User: The target is a stress-response A/B barrel domain-containing protein from Pseudonocardiaceae.

Target sequence: MPYLVTRVRSALSVEEIARVFYGVLSGTKVEFGKLESGNDPFDQFEVKPDFSVVALSDKNIGSWAVQLYVFDEGADRRTELHSVYHTLLERAISGTKNTYSKSVGEKRAQEVVAALRAADPEVIVV

Starting nanobody, numbered sequentially along the chain: QVQLQESGGGLVQAGGSLRLSCAASGSIYSFDKMGWYRQAPGKEREFVAAISSDGRTNYRDSVKGRFTISRDNAKNTVYLQMNSLKPEDTAVYYCAARRLGLLGYDVYWGQGTQVTVSS

Advisor: All the structures and binding effects described here come from computational prediction, not from laboratory measurement.

User: Can Y105A in the binder be regarded as beneficial for engaging the target?

Advisor: No, it is predicted to be detrimental, so the starting design remains the parent. In CDR3, both Tyr105 and alanine only graze target Glu36 and Asp40. Elsewhere, new contacts form with target Leu89 and Met1, but binder Tyr37 loses its hydrogen bond to target Gln44, and some packing on target Pro2 and Glu46 disappears. The cost may therefore be indirect.

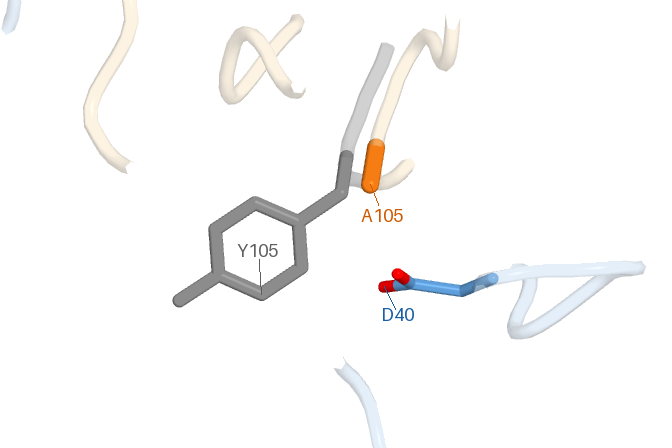
Y105A near target Asp40, with the old side chain in gray, the new one in orange and the target in blue. Only one of the repeated predictions is pictured each time, with dashes for its possible hydrogen bonds; the text counts only contacts that most of the models share.

User: Tighter or looser binding after G35A with R98K?

Advisor: Far looser, the prediction says. In the parent, CDR1 Gly35 lightly brushes target Phe42, while CDR3 Arg98 lies against that ring and forms salt bridges with target Asp40 and Glu46. The mutant cannot be placed reliably on the target, so its contacts offer no explanation, and neither substitution can be blamed alone.

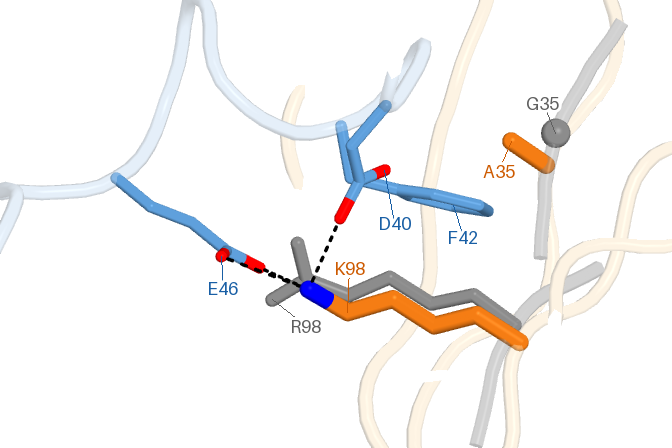
R98K and G35A with target Asp40, Phe42 and Glu46.

User: Can I order G101T without worrying about losing binding?

Advisor: No, binding is expected to drop sharply. The backbone of CDR3 Gly101 hydrogen-bonds to target Gln67, and with threonine no dependable binding arrangement emerges. The loop may need glycine's small size or its unusual backbone freedom.

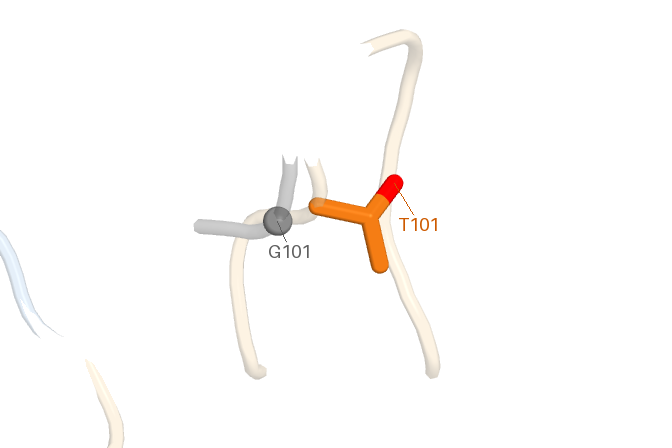
The G101T substitution in the binder.

User: How does L100H affect the thermodynamic favorability of binding?

Advisor: It goes up in the prediction, and this mutant becomes the parent. Like leucine, His100 in CDR3 rests against Tyr3, Gln67 and His82 on the target's strands. It adds a hydrogen bond to target Gln67 and another between its backbone and that of target Met1. Histidine plausibly suits this partly polar patch because its ring can both pack and hydrogen-bond.

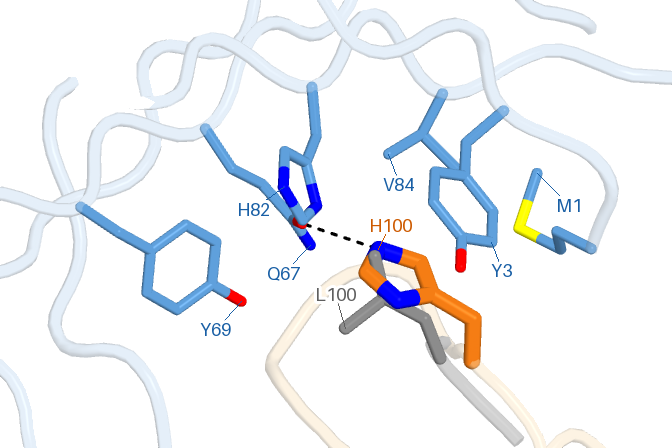
L100H with target Met1, Tyr3, Gln67, Tyr69, His82 and Val84.

User: Does the Y105S mutant lose affinity for the target?

Advisor: No, predicted affinity is about the same, and the parent keeps its tyrosine. Binder Ser105 replaces glancing contacts with a hydrogen bond to target Asp40. Since serine is tolerated where alanine fares worse, a hydroxyl near this acidic loop may matter more than a large ring.

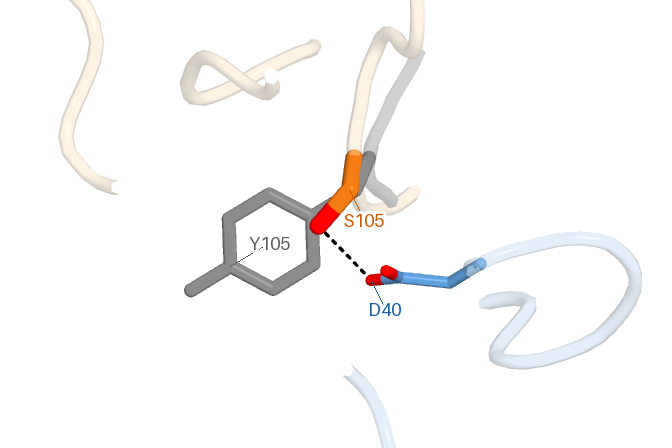
Y105S with target Asp40.

User: Is G101P beneficial for engaging the target?

Advisor: No, it is modelled as detrimental. Binder Pro101 loses glycine's backbone hydrogen bond to target Gln67 and only skims target Leu35. Proline has no amide hydrogen and restricts the backbone, either of which could matter. CDR1 contacts also change: Tyr29 loses its hydrogen bond to target Glu90 and its contacts with target Met1 and Pro2, while binder Ile28 and Asp32 gain packing.

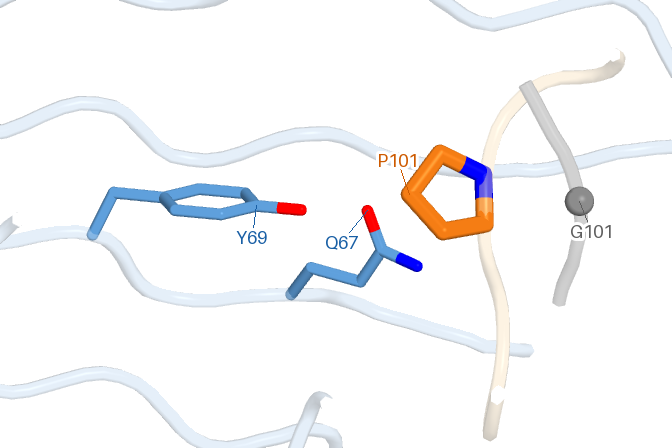
G101P with target Gln67 and Tyr69.

User: Is binding tighter or looser with Y29F and H100L together?

Advisor: Much looser, as computed. Phe29 in CDR1 lacks tyrosine's hydroxyl, loses the hydrogen bond to Glu90 on a target helix, and trades contact with target Met1 for Thr87. Binder Leu100 keeps its packing and the backbone bond to target Met1 but loses the hydrogen bond to target Gln67. Undoing L100H probably accounts for some of the drop, though the shares are unknown.

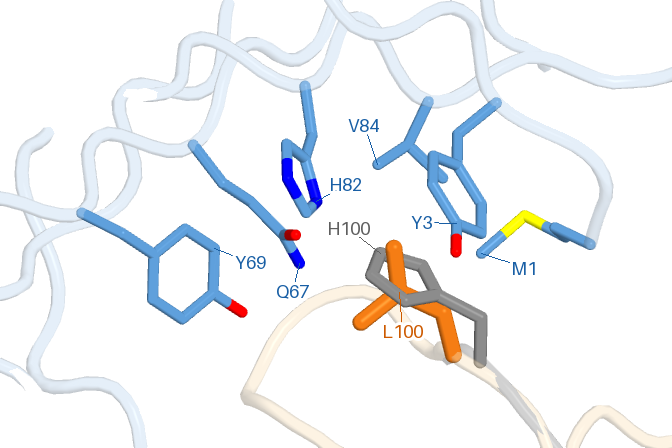
H100L with target Met1, Tyr3, Gln67, Tyr69, His82 and Val84.

User: Can I order G35F with G101Q and expect to keep binding?

Advisor: No, a large loss is predicted. The parent's Gly35 sits by target Phe42 and its Gly101 bonds to target Gln67, but the mutant yields no trustworthy complex to compare. Crowding at either former glycine is plausible, though this pair cannot show which matters.

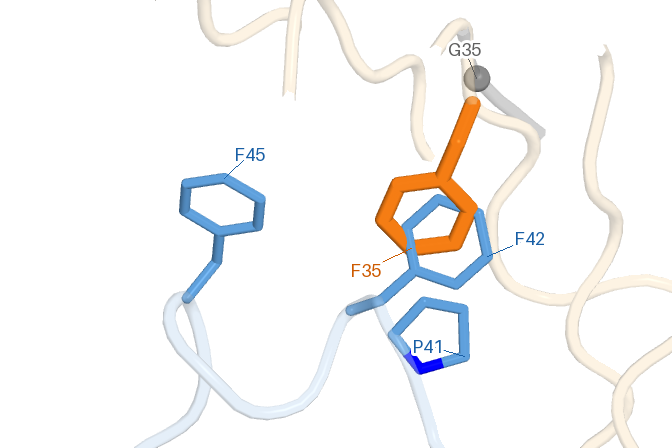
G35F overlaid on the parent's pose, with target Pro41, Phe42 and Phe45.

User: What does G104H do to the thermodynamic favorability of binding?

Advisor: Computed favorability goes down. Gly104 in CDR3 has marginal contact with target Leu35, Glu36 and Gln67, and histidine retains only a faint touch on Glu36. These contacts do not explain the loss, although the loop may prefer a flexible residue here.

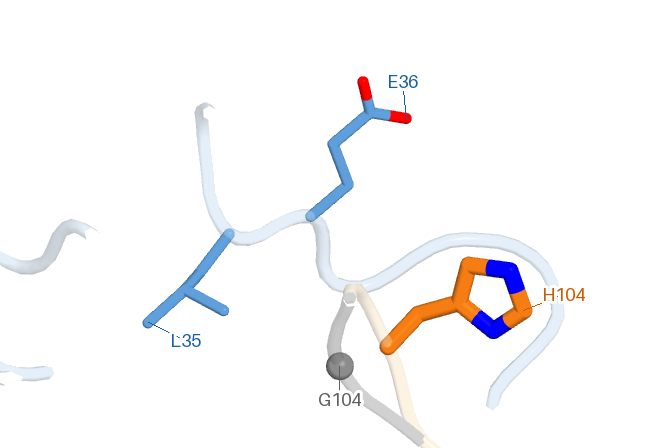
G104H with target Leu35 and Glu36.

User: Does the mutant carrying K33R and L103Y lose affinity?

Advisor: No, it gains predicted affinity, and both substitutions join His100 in the parent. Arg33 in CDR1 keeps lysine's contact with target Phe42 and salt bridge to target Glu46. Tyr103 in CDR3 preserves the backbone pairing with target Glu36 and newly reaches Val54 and Leu56 on a target strand, while binder Val107 loses contact with target Asp40. Covering those hydrophobic side chains with a ring could explain the gain, but neither substitution is tested alone.

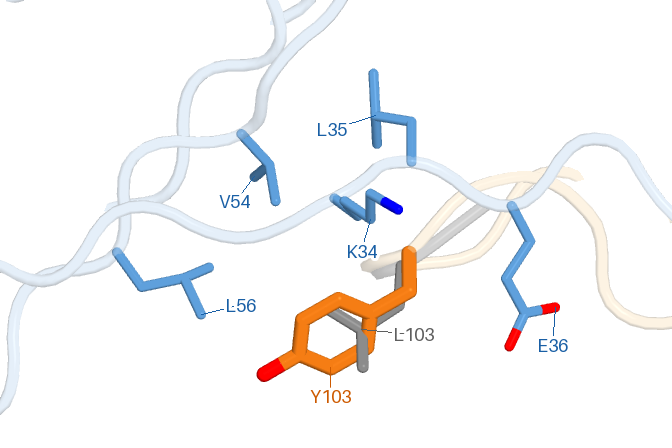
L103Y with target Lys34, Leu35, Glu36, Val54 and Leu56.

User: Can Y29F with R98D be considered beneficial?

Advisor: No, the pair is detrimental in the prediction. Binder Phe29 gives up packing on target Met1 and Pro2 and the hydrogen bond to target Glu90, which it now scarcely reaches. Binder Asp98 loses both of arginine's salt bridges and puts a negative charge beside target Asp40, which probably repels it. New salt bridges from binder Arg33 to target Asp40 and binder Arg99 to target Glu90 apparently fail to compensate. Either substitution could contribute.

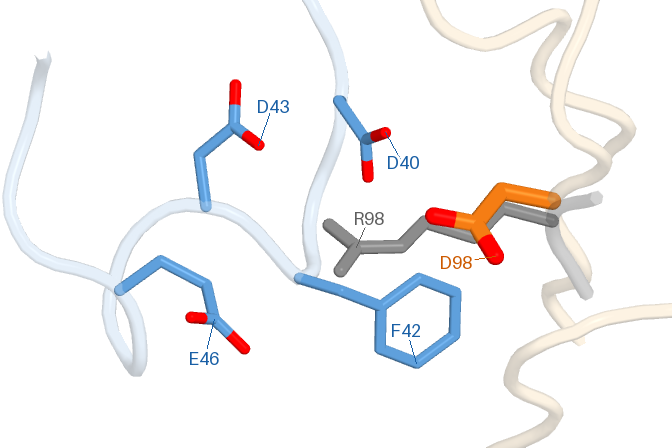
R98D with target Asp40, Phe42, Asp43 and Glu46.

User: Tighter or looser after N58R plus H100P?

Advisor: Looser, as modelled. Arg58 in CDR2 lies against target Phe45, just as asparagine does. Binder Pro100 keeps the backbone bond to target Met1 and contact with target Tyr3, but no longer engages target Gln67 or His82. That makes proline the likelier cause, without clearing Arg58.

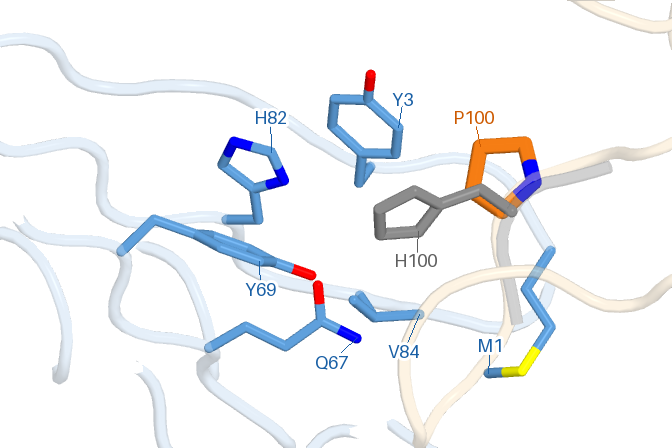
H100P with target Met1, Tyr3, Gln67, Tyr69, His82 and Val84.

User: Could I order G101R without risking binding?

Advisor: No, predicted binding falls steeply. Binder Arg101 hardly meets target Gln67, and glycine's backbone hydrogen bond is gone. Despite some new contacts elsewhere, binder Arg98 loses packing against target Asp40 and Glu46, and binder His100 against target His82. Threonine, proline and arginine each do harm here, suggesting that this position needs glycine itself.

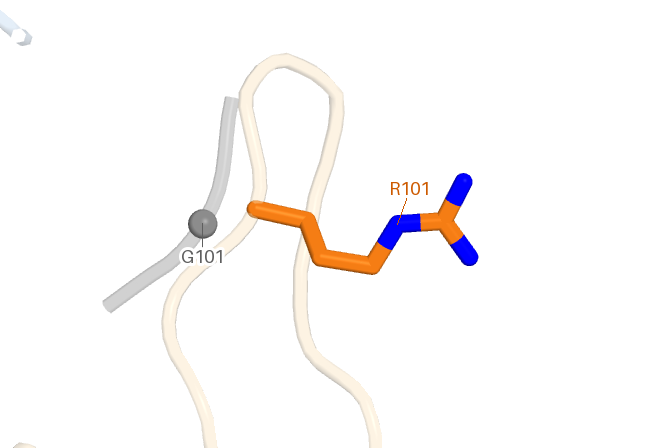
The G101R substitution in the binder.

User: How is the thermodynamic favorability of binding affected by L102V?

Advisor: It is essentially unaffected in the prediction, and the parent keeps leucine. Val102 in CDR3 retains the backbone hydrogen bond to target Gln67 and contact with target Tyr100, while exchanging target Leu56 for Met1. Binder Tyr29 also gains a hydrogen bond to target Thr87. Either aliphatic side chain seems adequate for this hydrophobic patch.

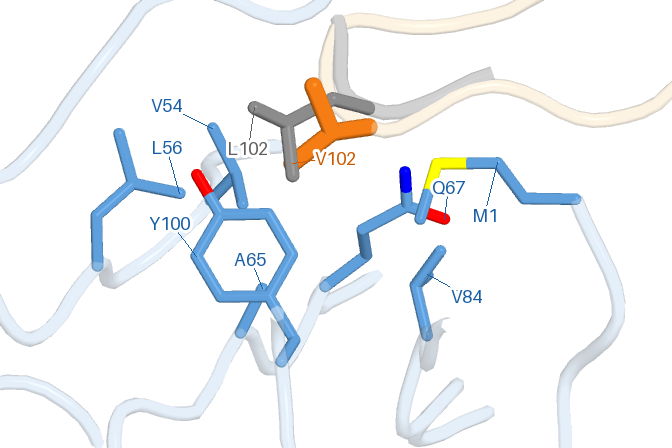
L102V with target Met1, Val54, Leu56, Ala65, Gln67, Val84 and Tyr100.

User: Does the G35S mutant lose affinity?

Advisor: Yes, it is predicted to lose a great deal. Glycine's light touch on target Phe42 gives way to a serine with no consistent target contact. Binder Ala50 and Ala96 also lose their packing on Phe42, as does binder Arg98 on target Asp40. Even a small side chain seems to take up room that the target's ring needs.

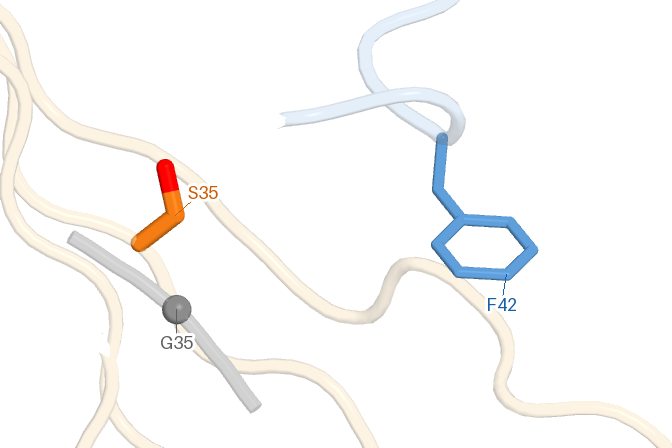
G35S with target Phe42.

User: Would Y29N with H100W benefit engagement of the target?

Advisor: No, the pair is computed to be strongly detrimental. Binder Trp100 keeps histidine's contacts and adds target Tyr69. Binder Asn29, however, loses all of tyrosine's hold on target Met1, Pro2 and Glu90. The contacts point toward position 29, but a cost from tryptophan's bulk cannot be excluded.

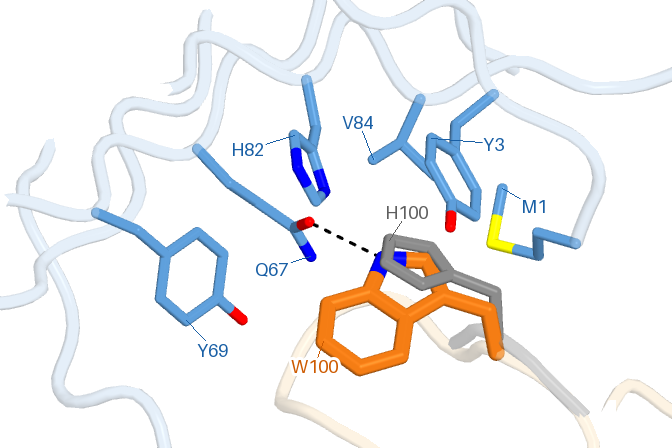
H100W with target Met1, Tyr3, Gln67, Tyr69, His82 and Val84.

User: Which design comes out best overall?

Advisor: The one carrying K33R, L100H and L103Y. It is predicted to bind far better than the starting nanobody, with moderate confidence in the modelled interface.

Its sequence is: QVQLQESGGGLVQAGGSLRLSCAASGSIYSFDRMGWYRQAPGKEREFVAAISSDGRTNYRDSVKGRFTISRDNAKNTVYLQMNSLKPEDTAVYYCAARRHGLYGYDVYWGQGTQVTVSS

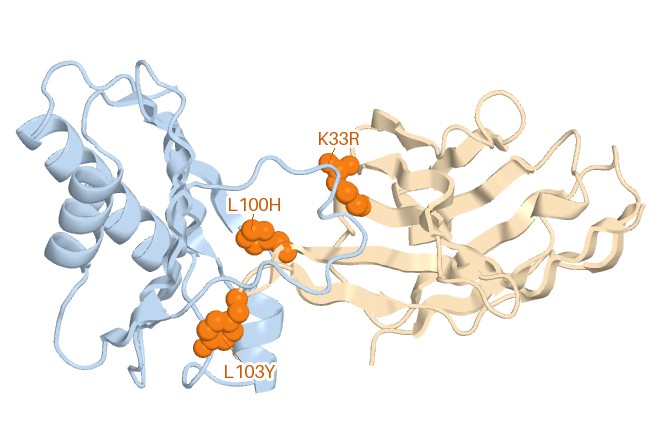
The whole final complex, with the target in pale blue, the binder in pale orange and the side chains changed from the start as orange spheres.

User: What does this target want from a binder?

Advisor: Along the target's strands, the predictions favor a CDR3 that combines packing with hydrogen bonds. That means histidine at binder position 100 against target Tyr3, Gln67 and His82, glycine at 101, and leucine or valine at 102. Binder Tyr103, covering target Val54 and Leu56, is favored together with Arg33.

At the target loop from Asp40 to Glu46, they favor positive charges at binder positions 33 and 98, and glycine at 35 to leave room for target Phe42. The binder's framework aromatics Tyr37, Phe47 and Trp109 also meet this loop, though alternatives are untested. Binder Tyr29 links the target's N-terminus to its Glu90, and every mutant replacing it fares worse, albeit always alongside another substitution.

The predictions argue against replacing binder Gly35, Gly101 or Gly104, and against alanine at 105, where tyrosine or serine serves. On the weaker evidence of paired substitutions, they also disfavor an acidic residue at binder position 98 and proline at 100.